Mutations in a minibinder directed at a bacterial Hpt domain

Target, an Hpt domain-containing protein from Gammaproteobacteria: MSVIDQEHAISLLGGHEVIYKKILQKFIDSVDAGSYSFTANDVNGDFDAVARIIHSVKGVSENVGAMKVKELAVVLDQQAKDHLTNDIISGIDGYNAAMAEACNEIRQILSL

Starting minibinder, 63 residues: MLKEKVEEVIKKIKDPEEALYEVAVLLAEALGNESPEEFDYVMDAMNRLRKRIKEEEEEEEKQ

The two are predicted to dock like this:
Amino acid sequence: MSVIDQEHAISLLGGHEVIYKKILQKFIDSVDAGSYSFTANDVNGDFDAVARIIHSVKGVSENVGAMKVKELAVVLDQQAKDHLTNDIISGIDGYNAAMAEACNEIRQILSL
Amino acid sequence: MLKEKVEEVIKKIKDPEEALYEVAVLLAEALGNESPEEFDYVMDAMNRLRKRIKEEEEEEEKQ
């Protein structure tokens, strides 16, 4: 399974590859700005901010086709709703790894 | 302005697949000028439309 389900994401946009790649570029820019990053200290100190980040990632990952990131974000989002701080913290390394894989493939798609 | 245009599309276009495409076009026209809040709103709106598409497909399969 590809890290990025590009064909599926483009099909939902009516086959418009240019629009999809613009969304991918926005995603990369947001990652580079640190918009989707959080730490264990953030979970313990600013939980609502972490919950908002997780929700945003769940939304954007589906639109870019980052299916592994989406799967993890769905789990993290439920853990945030249930206030399972230790479970969220335990998942940070897996989340960071999945995000890095998605970004690497997206950069290749965009020829960066 | 982007939020208002997106809400108008969702309100007027009943076919969620068609609405999803039009929302994506609105986003593409706005990219570079939208706020982070507007971008998150549009991502959420596209996901809601995608959920409706999936629900309609599942209902058709049961029929």
């Amino acid at each position: 399974m590809s890290v990025i389900d590009q064909e599926h994401a483009i099909s939902l946009l009516g086959g418009h590859e240019v629009i999809y790649k613009k969304i991918l570029q926005k995603f990369i820019d947001s990652v580079d700005a640190g918009s989707y990053s959080f730490t264990a200290n953030d979970v313990n100190g600013d939980f609502d901010a972490v919950a908002r980040i997780i929700h945003s990632v769940k939304g954007v990952s589906e639109n870019v086709g980052a299916m592994k990131v989406k799967e993890l974000a769905v789990v993290l989002d439920q853990q945030a709703k249930d206030h399972l701080t230790n479970d969220i913290i335990s998942g940070i390394d897996g989340y960071n790894a999945a995000m890095a894989e998605a970004c690497n493939e997206i950069r290749q798609i965009l020829s960066l | 302005m982007l939020k208002e245009k997106v809400e108008e599309v969702i309100k007027k276009i009943k076919d969620p697949e068609e609405a999803l495409y039009e929302v994506a076009v609105l986003l593409a026209e706005a990219l570079g000028n939208e706020s982070p809040e507007e971008f998150d709103y549009v991502m959420d709106a596209m996901n809601r439309l995608r959920k409706r598409i999936k629900e309609e497909e599942e209902e058709e399969e049961k029929q």

The site is mostly helical. The target's Leu12, Leu13, Ile19, Ile23 and Val60 provide hydrophobic surface, accompanied by His16, Lys22, Lys26, His55, Ser56 and Asn63. The binder meets it with its second and third helices and the loop between them. All structures and outcomes here are computational predictions, which real binding may not follow. Each round mutates the parent sequence, meaning the best design so far.

With Arg50Glu, the predicted association with the target deteriorates sharply. Arg50, on the third helix, lies against the target's Leu12 and Asn63 and hydrogen-bonds to the latter, whereas the variant cannot be placed reliably. Glutamate is shorter, oppositely charged and unable to donate that bond, which may explain the loss.

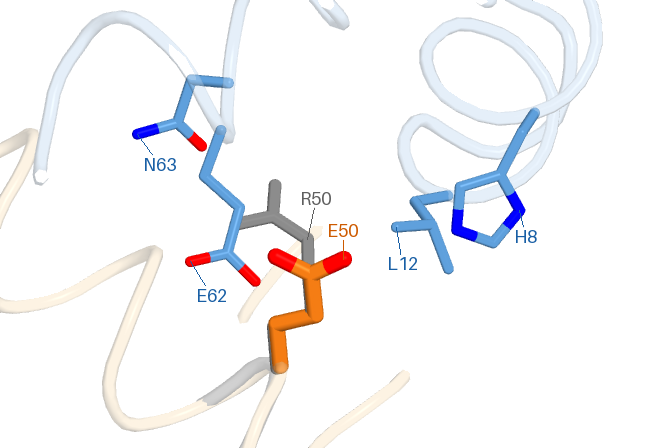
Arg50Glu laid onto the parent's pose, with the old side chain gray, the new one orange, and target residues His8, Leu12, Glu62 and Asn63 blue. Throughout, dashed lines are the polar contacts of just the one model drawn; some don't hold up in repeat predictions, and the text doesn't count them.

Of the parent sequence and the Leu20Ile, Ala24Asp variant, the better predicted binder is the parent. On its second helix, Leu20 touches the target's Leu12, and Ala24 grazes Leu13 and Ile19. The variant's placement is uncertain. A carboxylate beside hydrophobic residues is plausibly costly, although the altered branching at position 20 could also matter.

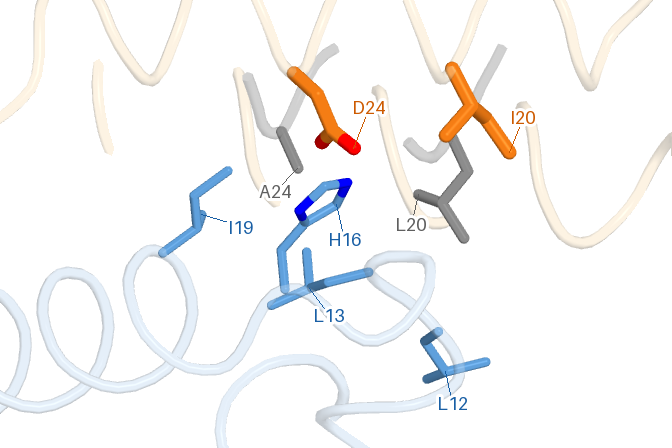
Ala24Asp and Leu20Ile near target residues Leu12, Leu13, His16 and Ile19.

For Tyr21Leu with Val25Leu, the model indicates a loss in affinity. Tyr21 rests against the target's His16 and hydrogen-bonds to it, while Val25 only brushes Ile19. No dependable complex emerges for the variant. Leucine at 21 offers neither a ring nor a polar group, but the two mutations cannot be separated here.

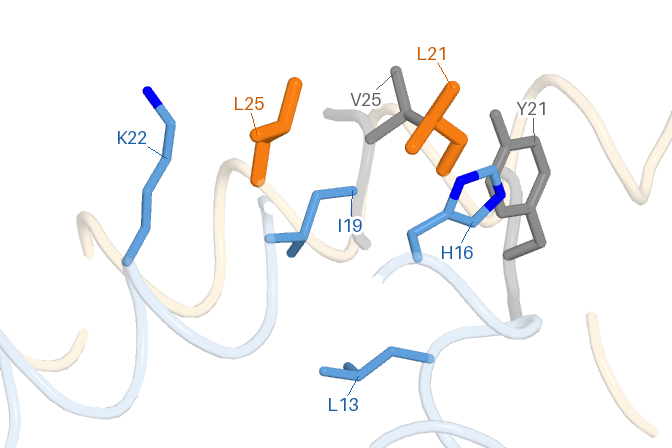
Tyr21Leu and Val25Leu near target residues Leu13, His16, Ile19 and Lys22.

With Asn47Ser, the binder is expected to grip about as well as before, and the parent is kept. Asn47 hydrogen-bonds to the target's Gly59 backbone and Asn63 and touches Glu62; serine scarcely reaches them. New hydrogen bonds, from the binder's Asp40 to Tyr36 and from Arg50 to the Ala9 backbone, may compensate.

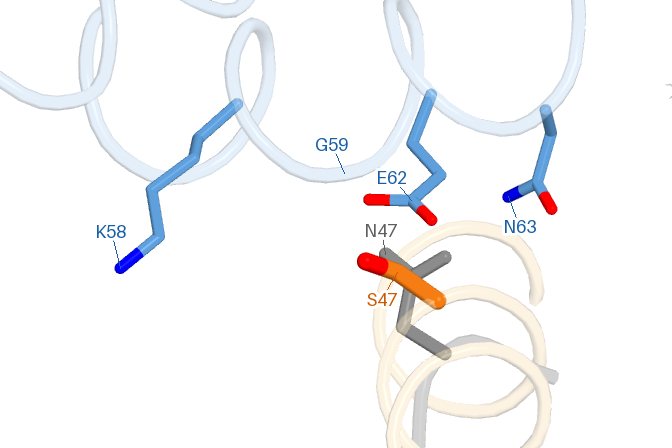
Asn47Ser beside target residues Lys58, Gly59, Glu62 and Asn63.

Tyr21His with Asp40Ser makes for an essentially unchanged binder in the prediction, so the parent stays. His21 preserves the hydrogen bond to the target's His16, though not the packing, and Ser40 preserves the bond to Ser56. Retaining both polar links may be why the smaller side chains are tolerated.

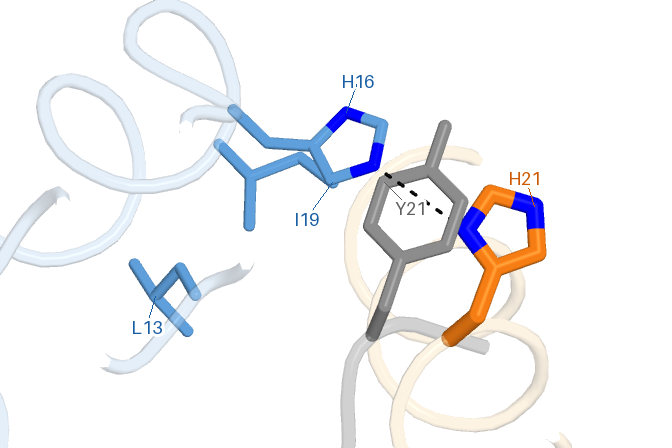
Tyr21His beside target residues Leu13, His16 and Ile19.

With Met43Trp, the modelled association weakens. Met43, on the third helix, fits against the target's Val60 and Asn63 and makes a backbone hydrogen bond with Asn63. The tryptophan variant finds no convincing position, suggesting too little room for a large, rigid ring.

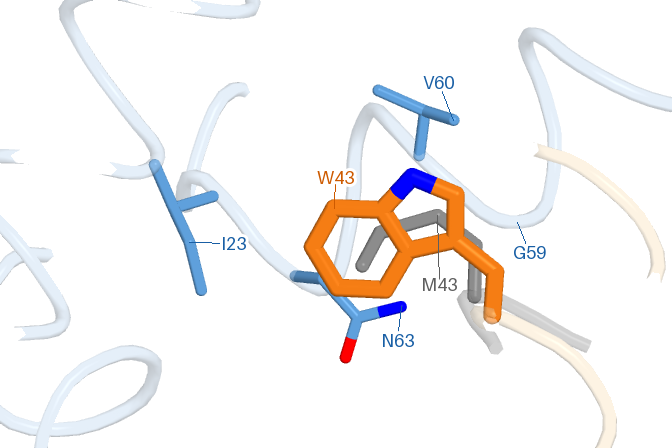
Met43Trp beside target residues Ile23, Gly59, Val60 and Asn63.

Between the parent and the Asp40Glu, Met46Asn variant, the prediction favors the parent by a wide margin. Asp40 bonds to the target's Ser56 and Met46 leans on Asn63, but the variant's binding mode is unresolved. Either the longer acid or the loss of methionine's nonpolar surface could be responsible.

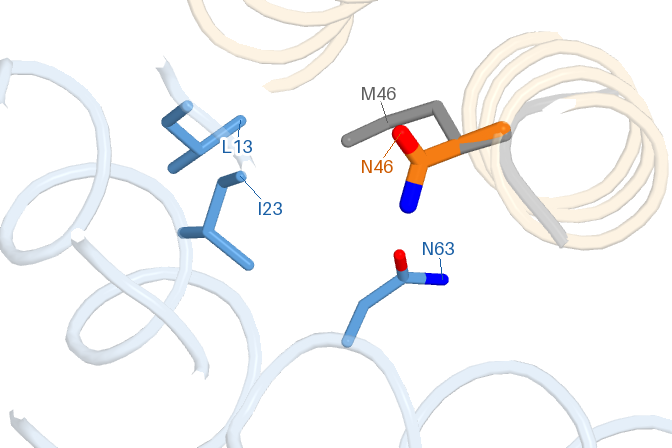
Met46Asn laid onto the parent's pose, near target residues Leu13, Ile23 and Asn63.

The computed effect of Ala28Val with Met43His is a large gain in affinity, and this variant becomes the parent. The binder shifts on the target. Ala28 touches Ile19, whereas Val28 meets Lys22 and Lys26, whose long side chains offer nonpolar surface. His43 hydrogen-bonds to Asn63 without methionine's packing. Elsewhere, the binder's Ala24 settles on Ile19, Leu27 moves from Ile23 to Asn63, and Leu31 moves from Lys22 to Ile23. The new seating may underlie the gain, which cannot be assigned to either mutation alone.

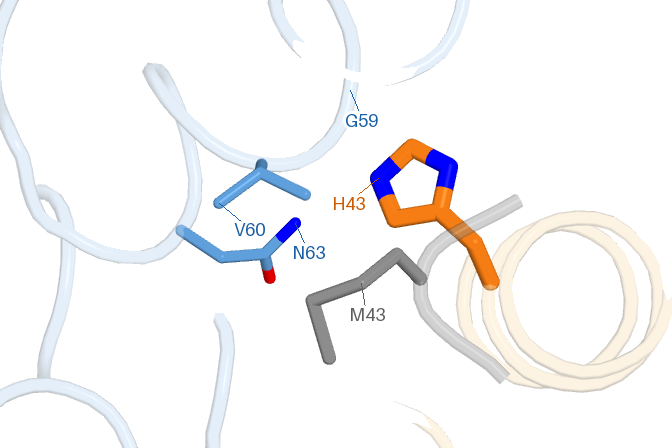
Met43His beside target residues Gly59, Val60 and Asn63.

With His43Ser, the binder is predicted to grip better, and the serine is carried forward. It gives up histidine's hydrogen bond to the target's Asn63 and has no persistent contact of its own, while the binder's Met46 now reaches Leu13. A small residue here may let the neighboring surfaces fit together, consistent with the result for tryptophan.

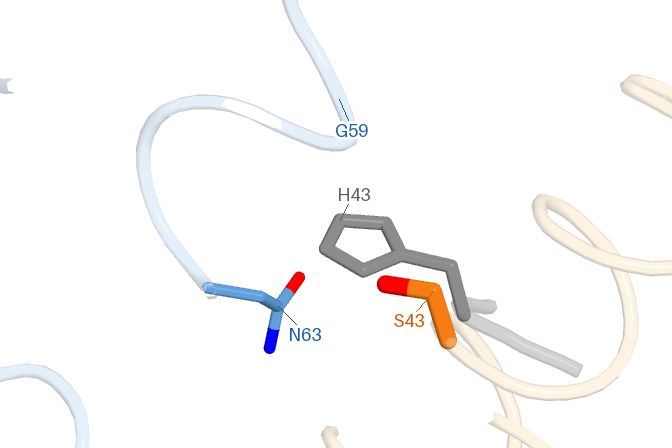
His43Ser beside target residues Gly59 and Asn63.

Leu27Tyr with Glu34Tyr makes for a much worse predicted binder. Tyr27 keeps leucine's contact with the target's Asn63, adds a hydrogen bond to it and reaches Ile23. In the loop, Tyr34 loses the bond that glutamate makes to Ser35 in this parent. The binder's Leu31 also leaves Val60, Phe39 leaves Gly59, and Asp40 releases His55, so the local additions seem to come with wider disruption.

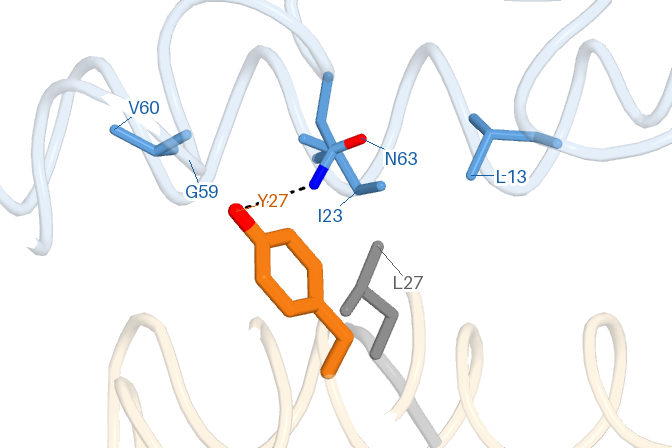
Leu27Tyr among target residues Leu13, Ile23, Gly59, Val60 and Asn63.

With Ala24Leu and Arg50Ala, the computed association falls off steeply. In the parent, Ala24 sits against the target's Ile19, and Arg50 lies along Leu12 and hydrogen-bonds to its backbone. The model cannot settle on a placement for the variant. Leucine may crowd a close contact, and alanine has neither arginine's reach nor its donor groups.

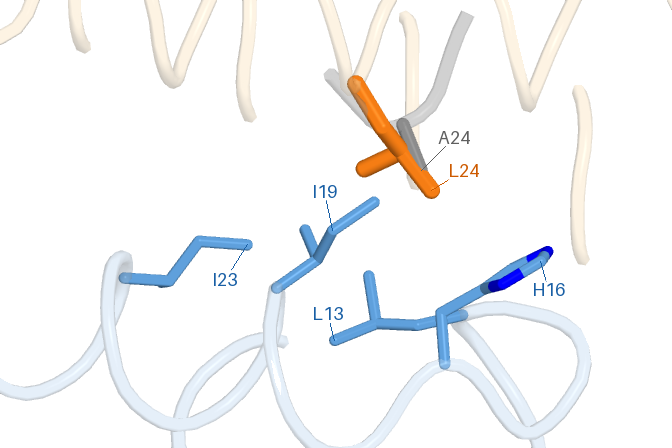
Ala24Leu near target residues Leu13, His16, Ile19 and Ile23.

Of the parent and the Val25Leu, Glu61Ala variant, the better predicted binder is the variant, which becomes the new parent. Leu25 contacts the target's Ile19 as valine does, and the binder's Val28 gains Ile23. Position 61 has no lasting target contact with either side chain. Better hydrophobic packing is a plausible cause, but removing a charge could contribute. Leu25 is evidently acceptable here, despite its earlier showing alongside Tyr21Leu.

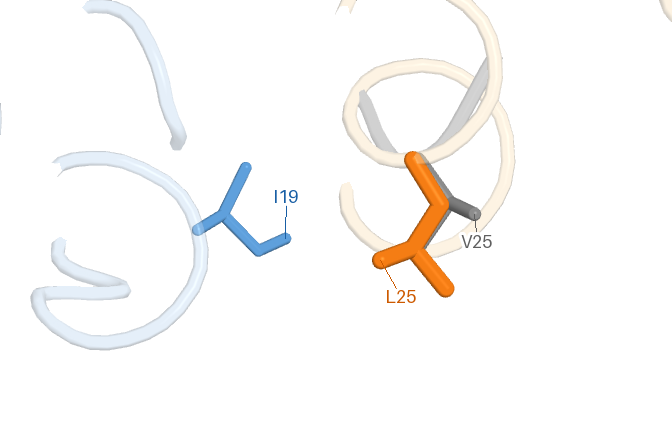
Val25Leu beside target residue Ile19.

For Leu27Phe with Pro36Met, the model points to a large loss in affinity. Phe27 extends beyond the target's Asn63 to Ile23 and Val60, while position 36, on the third helix, trades Ser56 for Arg52 and His55. The binder's Phe39 loses Val60 and Glu34 loses its bond to Ser35. The added bulk may displace useful contacts.

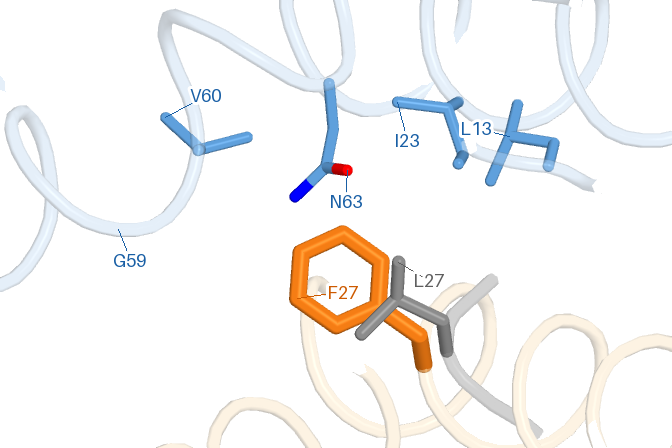
Leu27Phe among target residues Leu13, Ile23, Gly59, Val60 and Asn63.

With Met1Gly and Leu27Phe, the expected grip is far weaker. Phe27 again spreads over the target's Ile23, Val60 and Asn63, and neither residue at position 1 engages the target consistently. Suspicion therefore falls on the aromatic ring, although it is not tested alone and the contacts show no clear penalty.

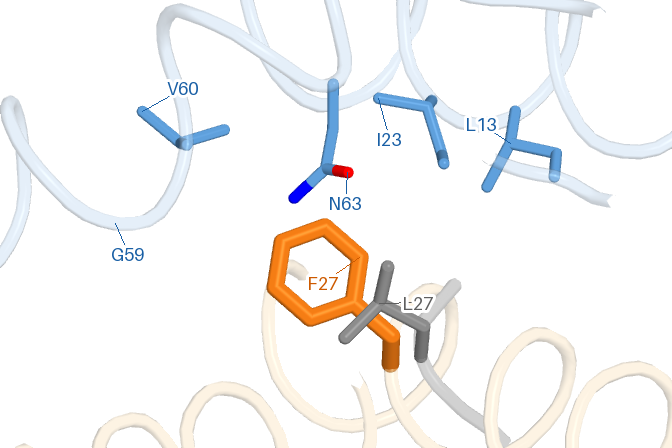
Leu27Phe, from the variant with Met1Gly, near target residues Ile23, Val60 and Asn63.

Glu34Asp with Arg50Pro makes for a far poorer binder in the model. The shorter Asp34 hardly reaches the target's Ser35, Pro50 loses both the packing and the backbone bond at Leu12, and the binder's Val28 comes off Ile23. Proline may also distort the third helix.

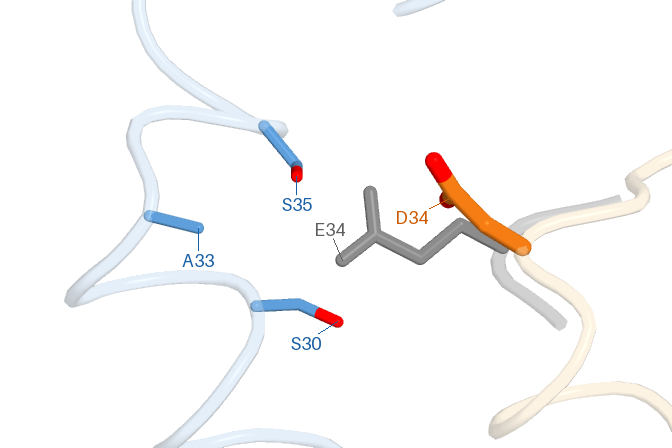
Glu34Asp near target residues Ser30, Ala33 and Ser35.

With Leu31Met and Ser43His, the predicted association deteriorates greatly. Met31, on the second helix, retains leucine's contacts with the target's Ile23, Lys26 and Val60 and adds Phe27. His43 restores the hydrogen bond to Asn63. These added contacts do not explain the loss.

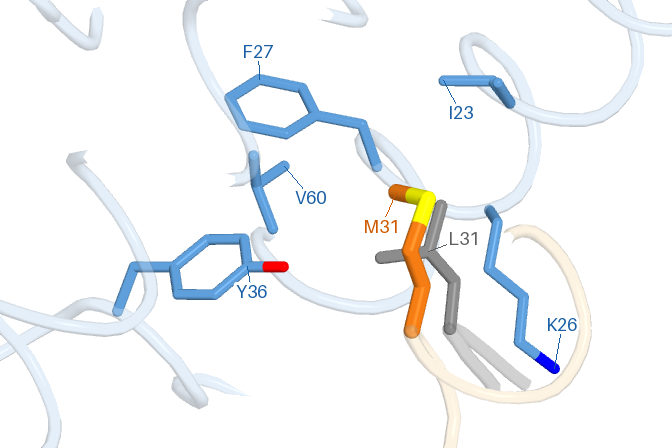
Leu31Met among target residues Ile23, Lys26, Phe27, Tyr36 and Val60.

Of the parent and the Ser43His variant, the better predicted binder is the parent. Histidine again bonds to the target's Asn63 where serine makes no regular contact, so its bulk or the burial of its polar ring may cost more than the bond returns. The loss is smaller than in the previous round, suggesting that Met31 carries a cost of its own.

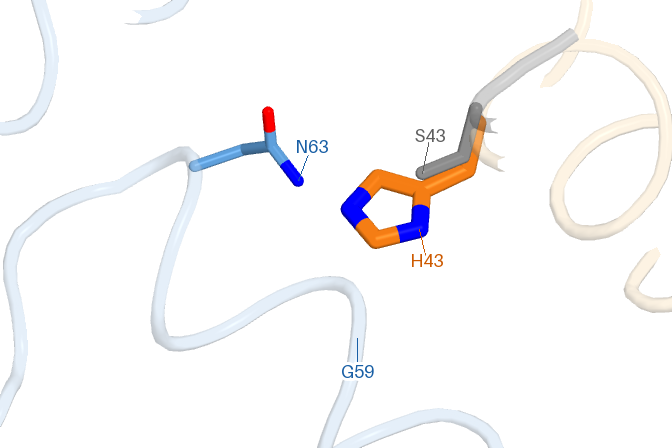
Ser43His beside target residues Gly59 and Asn63.

The best design carries Val25Leu, Ala28Val, Met43Ser and Glu61Ala. It has a confidently modelled interface and is predicted to bind far better than the starting design.

Its sequence is: MLKEKVEEVIKKIKDPEEALYEVALLLVEALGNESPEEFDYVSDAMNRLRKRIKEEEEEEAKQ

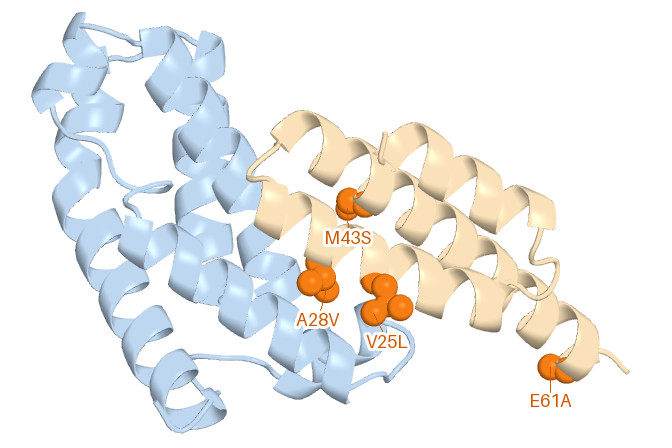
The final complex, with the target pale blue, the binder pale orange, and side chains that differ from the start as orange spheres.

The predictions favor mainly aliphatic side chains along the binder's second helix. Leu20 covers the target's Leu13, Ala24 and Leu25 meet Ile19, and Leu27 meets Asn63. Val28 and Leu31 share Ile23 and Lys26, with Leu31 also reaching Val60. Tyr21 lies on His16 and Ile19, and histidine appears tolerable there in the starting background. On the third helix, Pro36 meets the target's Ser56, Phe39 covers Gly59 and Val60, and Met46 reaches Leu13, while position 43 does best as a small serine. The polar links are the binder's Glu34 to Ser35, Asp40 to His55, and Arg50 to the Leu12 backbone.

The clearest changes to avoid, according to the predictions, are an acid in place of Arg50 and a bulky ring at 43. Other replacements of Arg50, aromatics at 27, larger or charged residues at 24, methionine at 31 and replacements of Glu34 also fare poorly, though only in paired mutations. Overall, this surface appears to reward a close fit more than extra bulk or an additional hydrogen bond to the target's Asn63.